# Designing a minibinder for a universal stress protein

The target was a universal stress protein from Actinomycetes. Its binding site combined an exposed strand, a neighbouring helix with a hydrophobic face, and flanking loops carrying charged residues.

Target sequence: MEPDSLPFTVPMLEEALGNLPEVGMVIVTRRPVDPDVHSRALELGVCVDTFGGFNRAITFLDDISDYVHPEESYFRKRMFSTRAVISVIRRGHRAWELQRTNGLRSLTVVTHDRYELTDEGFSQILDEYPSLDIDALVITNPSAQGFGKRVVTSAREANVPLYRLDDFASKVRDRWT

Starting binder, 78 residues: MIKPEDFDIIAIRLSPKVSEVARKYGITDTEELFEKAVASGELEYRVNIGGVIIVLRLNPETKVVIFIVSDKDADELN

A model of the two together, with the target as the first chain:
Amino acid sequence: MEPDSLPFTVPMLEEALGNLPEVGMVIVTRRPVDPDVHSRALELGVCVDTFGGFNRAITFLDDISDYVHPEESYFRKRMFSTRAVISVIRRGHRAWELQRTNGLRSLTVVTHDRYELTDEGFSQILDEYPSLDIDALVITNPSAQGFGKRVVTSAREANVPLYRLDDFASKVRDRWT
Amino acid sequence: MIKPEDFDIIAIRLSPKVSEVARKYGITDTEELFEKAVASGELEYRVNIGGVIIVLRLNPETKVVIFIVSDKDADELN
């Protein structure tokens, strides 16, 4: 976090919405967003996202407060199909908390929808979510075949395992340390 | 004087015509529209695209921009 940048918090969201009627989306331009903001926004009927998210919402929806990131929809469907995931809670732009069955602890997962993940891209992803204890990074792009040697090494050093979506799904019911 | 980086938050009010307008008039880069509004130097920037009114209201003190897309005048939105 930059010295002059404070994270965007739930109180800040509530203050910004204040007395404004019928807000559908909030775009936060220059700050990391606290994970709890997304849960609170959902309670308020508001989506917090980027300009990219807004562009997608206005392209595809009549009511932008109904916006669900397409990757979230795809990821949720796959996670529920495991029958080991109770809920998928958005904690960041591409960060999710998975509440699991059988008393297993929640997992914090970051998704990546590109064919390729570079070492630089991996590092940028970790920097994007400084308040999250990330359990796994999951490539959701079905065309992805694997990971380069450099990014595998970086992930090991950061203790953030990398998965393709189907491989992750096979592990989601396991105990995680 | 006013720059895009002066604003942290852009709150977007609901409009029943948003998707129709975007498809019809090719509004695909909302960040560019925000940047144009800031560059105008006005605290309220209005543009009419095919009968749909887009209003950006900028508050540099709170660093909030309200982005409204409506087929009606936004004056009565409180």

All structures and binding effects here were computed, not measured. Each design added substitutions to the best one so far, called the working design, which was initially the starting binder.

## The paired strand and the second helix

The first design combined A11→R and F34→Q. Binder A11, on the first strand, had packed against target V23, and F34, on the second helix, against target F51. Predicted binding was far weaker than in the working design, with no reliable bound arrangement. Losing nonpolar contacts may have hurt, though neither substitution was isolated.

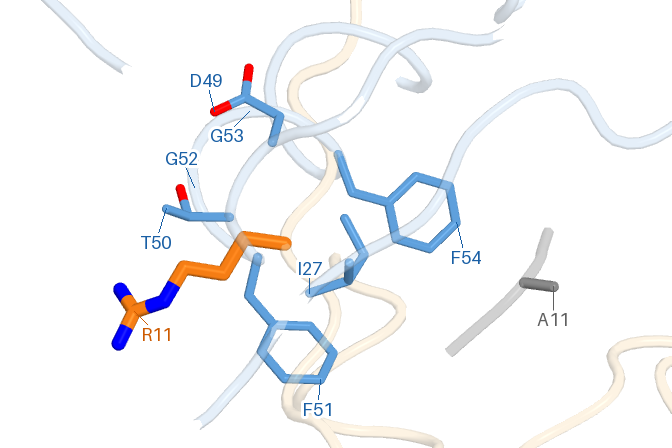
A11→R overlaid on the earlier pose near target I27 and F51, with the old side chain gray, the new one orange and target residues blue. Throughout, dashed lines are the polar contacts of just the one model drawn; only those that persist from model to model count as bonds in the text.

Next came T30→L and E31→Q in the second helix. Binder T30 had touched target F54 and hydrogen-bonded to N55, while binder E31 lay against target F51. Modelled affinity came out behind the working design. The new contacts were uncertain, but leucine lacks threonine's hydrogen-bonding hydroxyl, a plausible cost.

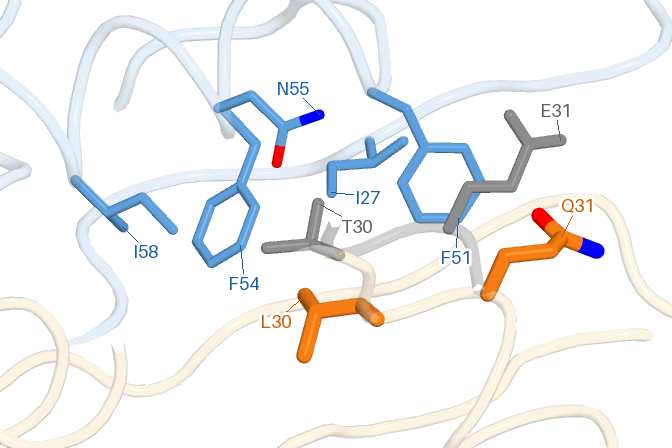
T30→L and E31→Q beside target F51, F54 and N55.

I12→H and P16→H followed. Binder I12 had paired its backbone with target G24 and M25 and nestled among M25, I27, F54 and I64; binder P16 only grazed target D62. With these substitutions, predicted binding weakened sharply. No dependable complex emerged, but polar histidine probably suited that hydrophobic pocket poorly.

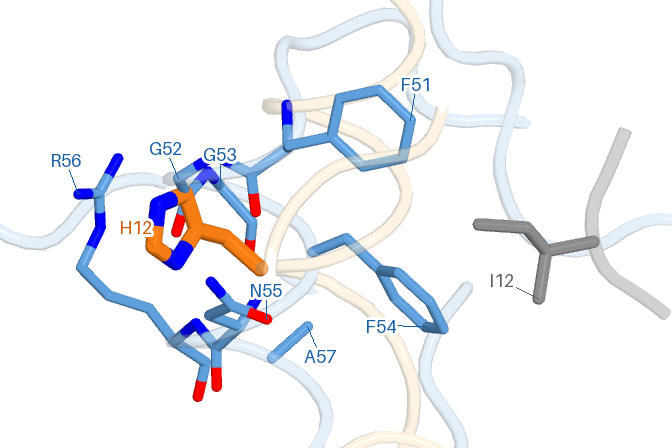
I12→H overlaid on the earlier pose near target F51, F54 and A57.

Another design carried R13→V, T30→Y and E31→I. Binder R13 had rested on target P21, and the other two on target F51, F54 and N55. This variant was expected to fall short of the working design. Its placement was unresolved, although tyrosine may have been too bulky for threonine's spot.

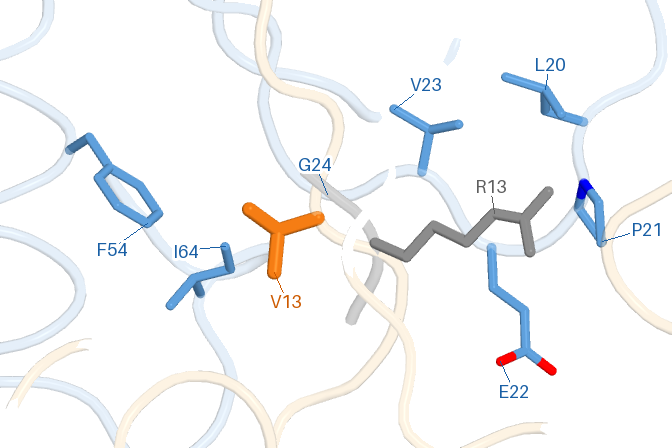
R13→V near target P21, E22 and V23.

I10→E was paired with T30→Q. Binder I10 had lain against target I27 and F51, and binder T30 had bonded to target N55. Computed binding went down steeply, leaving no trustworthy pose. Placing a charge between hydrophobic side chains was one likely penalty.

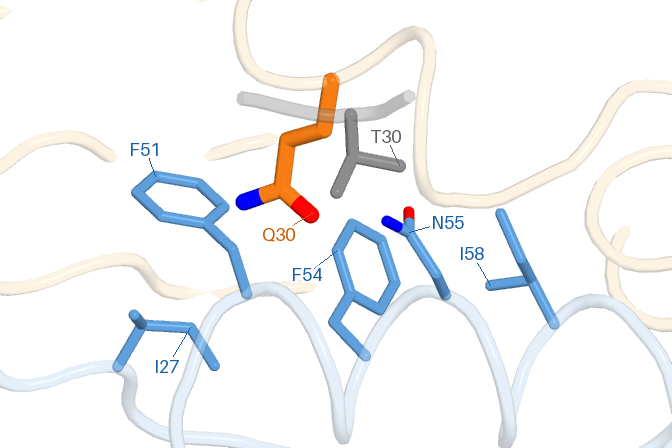
T30→Q overlaid on the earlier pose near target F54 and N55.

Then came I27→M, E31→D and L77→S. Binder I27, in a loop, had brushed target I58, binder E31 had met target F51, and binder L77 had no lasting contact. The trio made the binder less sticky in the prediction. Without a reliable complex, the cause stayed unclear.

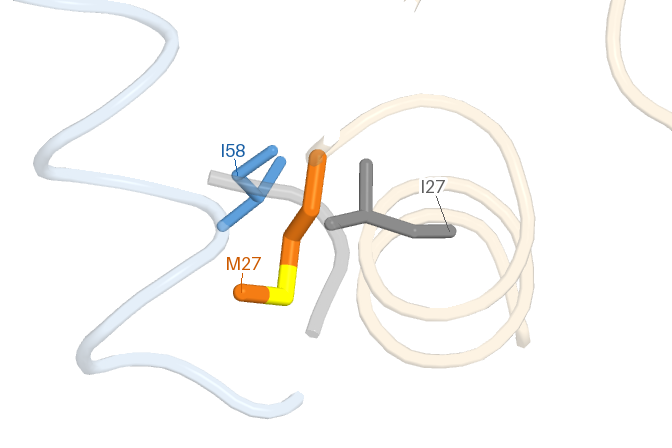
Binder I27→M beside target I58.

T28→S and E31→Q altered a loop residue whose backbone bonded to target N55 and, again, the contact with target F51. Predicted binding was weaker than in the working design. The geometry was too uncertain to explain why such conservative changes hurt. No substitution up to this point was kept.

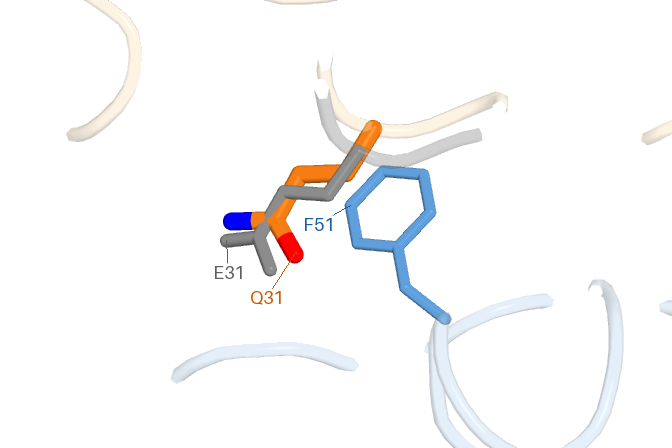
E31→Q beside target F51.

## The first strand and its flanking loops

The next design combined E5→F and I10→M. Binder E5 had skimmed target R30, while binder I10 paired with target I27 and touched F51. Modelled affinity came out ahead, and both substitutions were kept. F5 made no steady contact in this model, whereas M10 preserved the old contacts and reached target F54, suggesting that a flexible, nonpolar chain suited the patch.

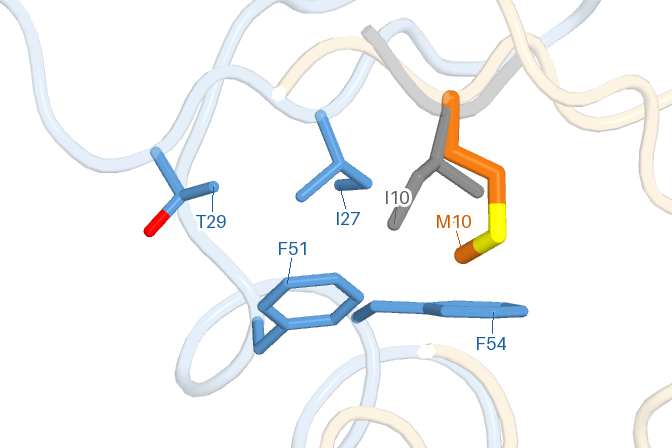
I10→M among target I27, F51 and F54.

A11→L and L14→K came next. Binder A11 had touched target V23; binder L14, just past the strand, had contacted target E22 through G24 and I64. With this pair, predicted binding improved, and both joined the working design. L11 reached target A16 and V26, perhaps filling space alanine left empty. K14 kept the backbone bond to target E22 and traded I64 for S65.

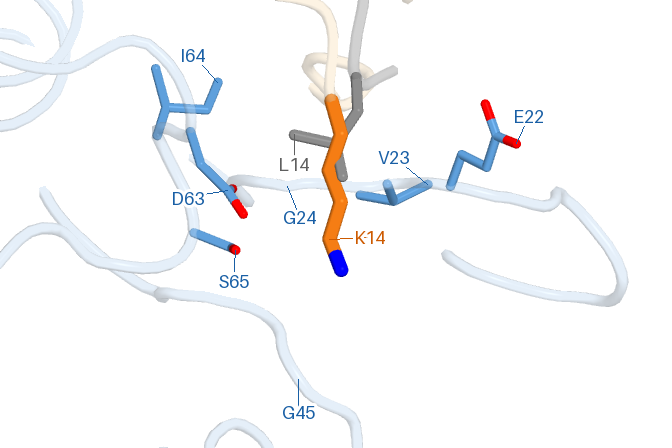
L14→K near target E22, I64 and S65.

F5→E and K14→N were tried together. In the working design, F5 now leaned on target R30, and K14 lay along target E22 through G24 and S65. The variant was expected to bind about equally well and was not kept. N14 retained only its backbone bond, while E5 gained one to target R30, so gains may have offset losses.

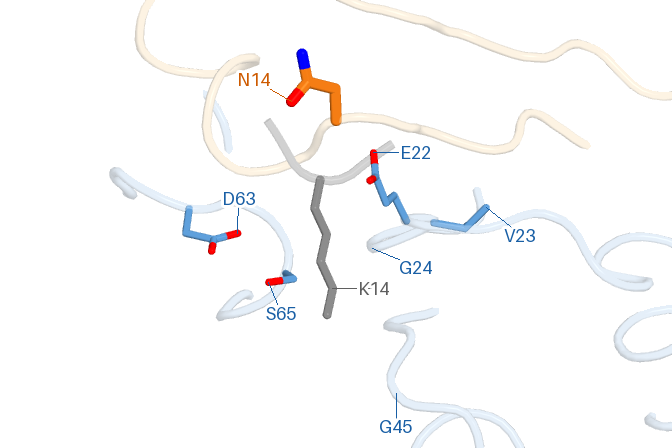
K14→N near target E22, V23 and G24.

D8→F and I12→N changed both ends of the paired segment. Binder D8 had made a backbone bond to target T29 and a salt bridge to R31, while binder I12 filled the hydrophobic pocket. Computed binding dropped a long way, with no credible pose. Both the lost charge pair and a polar amide in the pocket could have contributed.

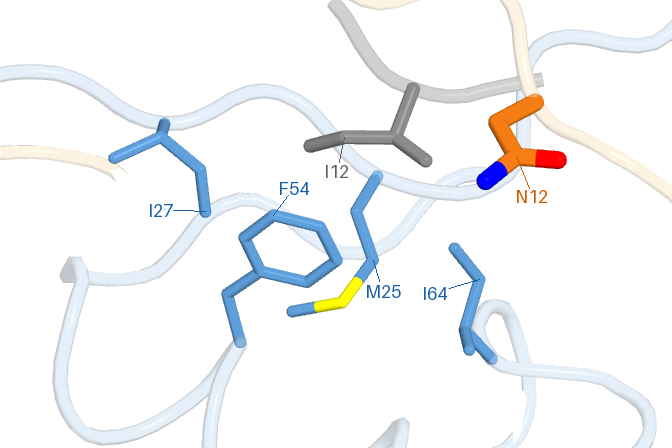
I12→N overlaid on the earlier pose among target M25, I27, F54 and I64.

## The first helix and the interface rim

D8→M returned to the partner of target R31, this time with R23→W. Binder R23, on the first helix, had bonded to the backbone of target I58, T59 and L61 and formed a salt bridge with D62. The pair left the modelled binder far less sticky. The pose shifted, M8 only grazed the target strand, and W23 found no stable partner. Removing two salt bridges probably mattered.

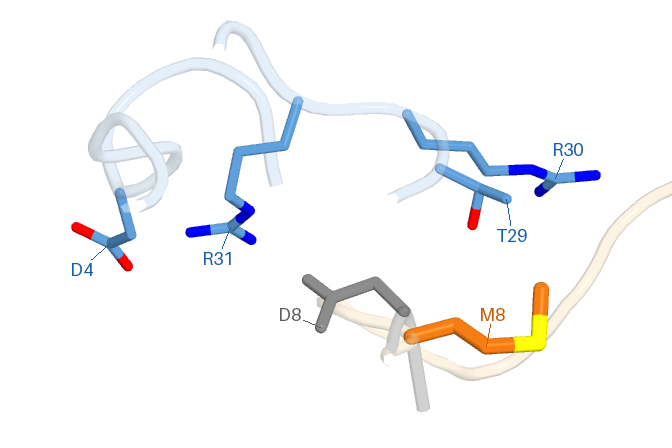
D8→M near target T29, R30 and R31.

F5→Y, S19→E and F34→T followed. Binder F5 had touched target R30, S19 had met target I58 and bonded to L61, and binder F34 had covered target F51. Predicted binding was about as strong as in the working design, which stayed unchanged. The binder shifted: Y5 and T34 lost contact, while E19 lay against target I58 and I64. New contacts, including binder F7 on target F51, may have compensated.

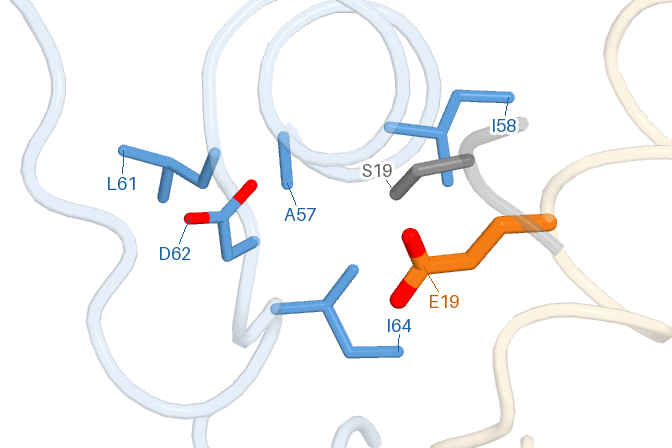
S19→E near target I58, L61 and I64.

Another design combined F5→E, V18→F and L77→F. Binder F5 had rested on target R30 and binder V18 on target F54, while L77 had no regular partner. Computed affinity came out ahead, and all three were kept. F18 spanned target F54 and I58, E5 stayed on target R30, and F77 remained unengaged. Wider aromatic coverage may have helped, as may a new salt bridge from binder K14 to target D63.

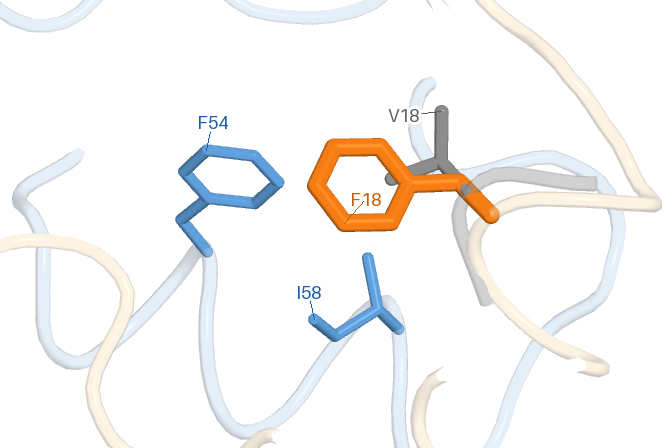
V18→F beside target F54 and I58.

P16→K and R23→K both lay in the first helix. P16 had brushed target D62, while R23 had bridged to it and bonded to the backbone of target I58 and T59. With these substitutions, predicted binding weakened, and neither was kept. K16 met target D63, binder K14 lost its salt bridge there, and K23 made only glancing contacts. Lysine probably could not reproduce arginine's several hydrogen bonds.

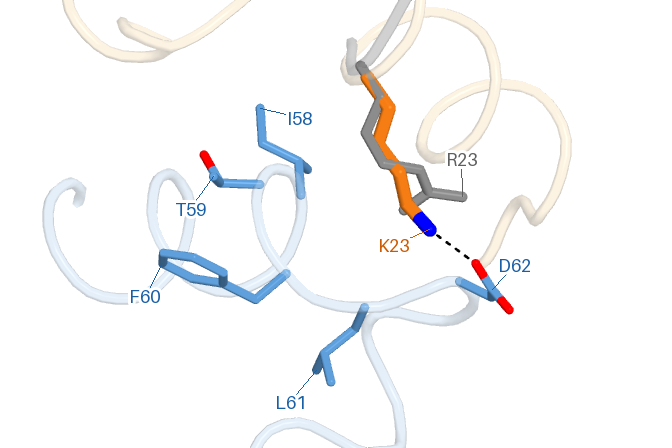
R23→K near target I58, T59 and D62.

R13→A was combined with T28→F. Binder R13 had only skimmed target P21 through G24, and the backbone of binder T28 had bonded to target N55. The variant was expected to roughly equal the working design and was not adopted. A13 remained marginal, while F28 exchanged the hydrogen bond for packing on target I58, possibly an even trade.

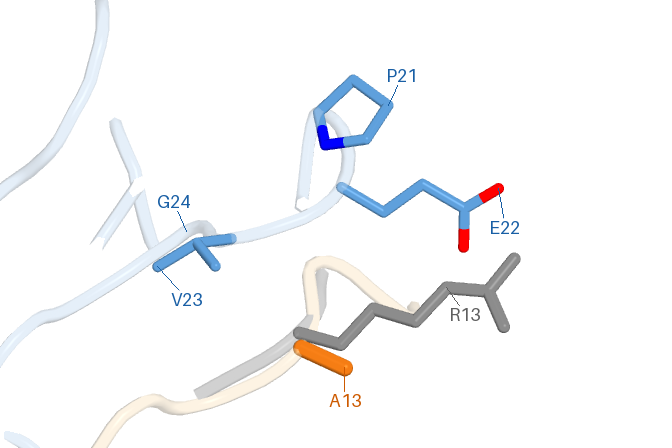
R13→A beside target P21 through G24.

## What this target wants from a binder

The best design overall carried I10→M, A11→L, L14→K, V18→F and L77→F, with position 5 back to glutamate. It was predicted to bind far better than the start, through a confidently modelled interface.

Final sequence: MIKPEDFDIMLIRKSPKFSEVARKYGITDTEELFEKAVASGELEYRVNIGGVIIVLRLNPETKVVIFIVSDKDADEFN

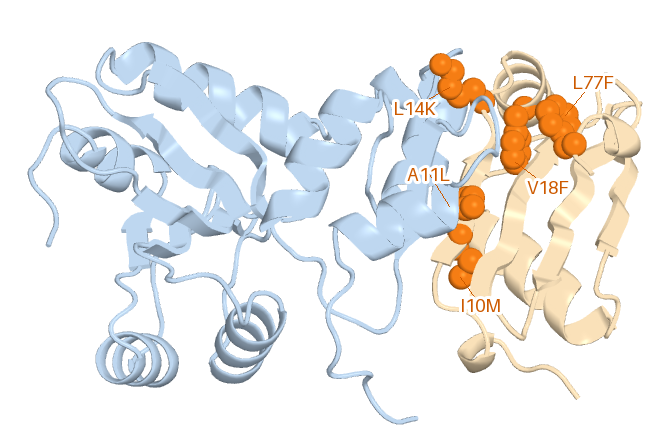
The final complex, with the target pale blue, the binder pale orange and side chains differing from the start as orange spheres.

The predictions favored backbone pairing of binder positions 8, 10, 12 and 14 along target E22 to T29, supported by nonpolar side chains: methionine at 10, leucine at 11 and isoleucine at 12. An aromatic ring at binder 18 suited target F54 and I58. Since substitutions came in groups, these individual preferences remained inferences.

Around that core, the models favored binder aspartate at 8 facing target R31, arginine at 23 facing target D62, and threonine at 30 facing target N55. Lysine at binder 14 could reach target D63, while binder positions 5 and 13 appeared more forgiving. Every design replacing binder E31 lost predicted affinity, though always alongside other changes. The clearest things to avoid were charged or polar side chains at binder positions 10 through 12, and hydrophobic replacements for the salt bridges at 8 and 23.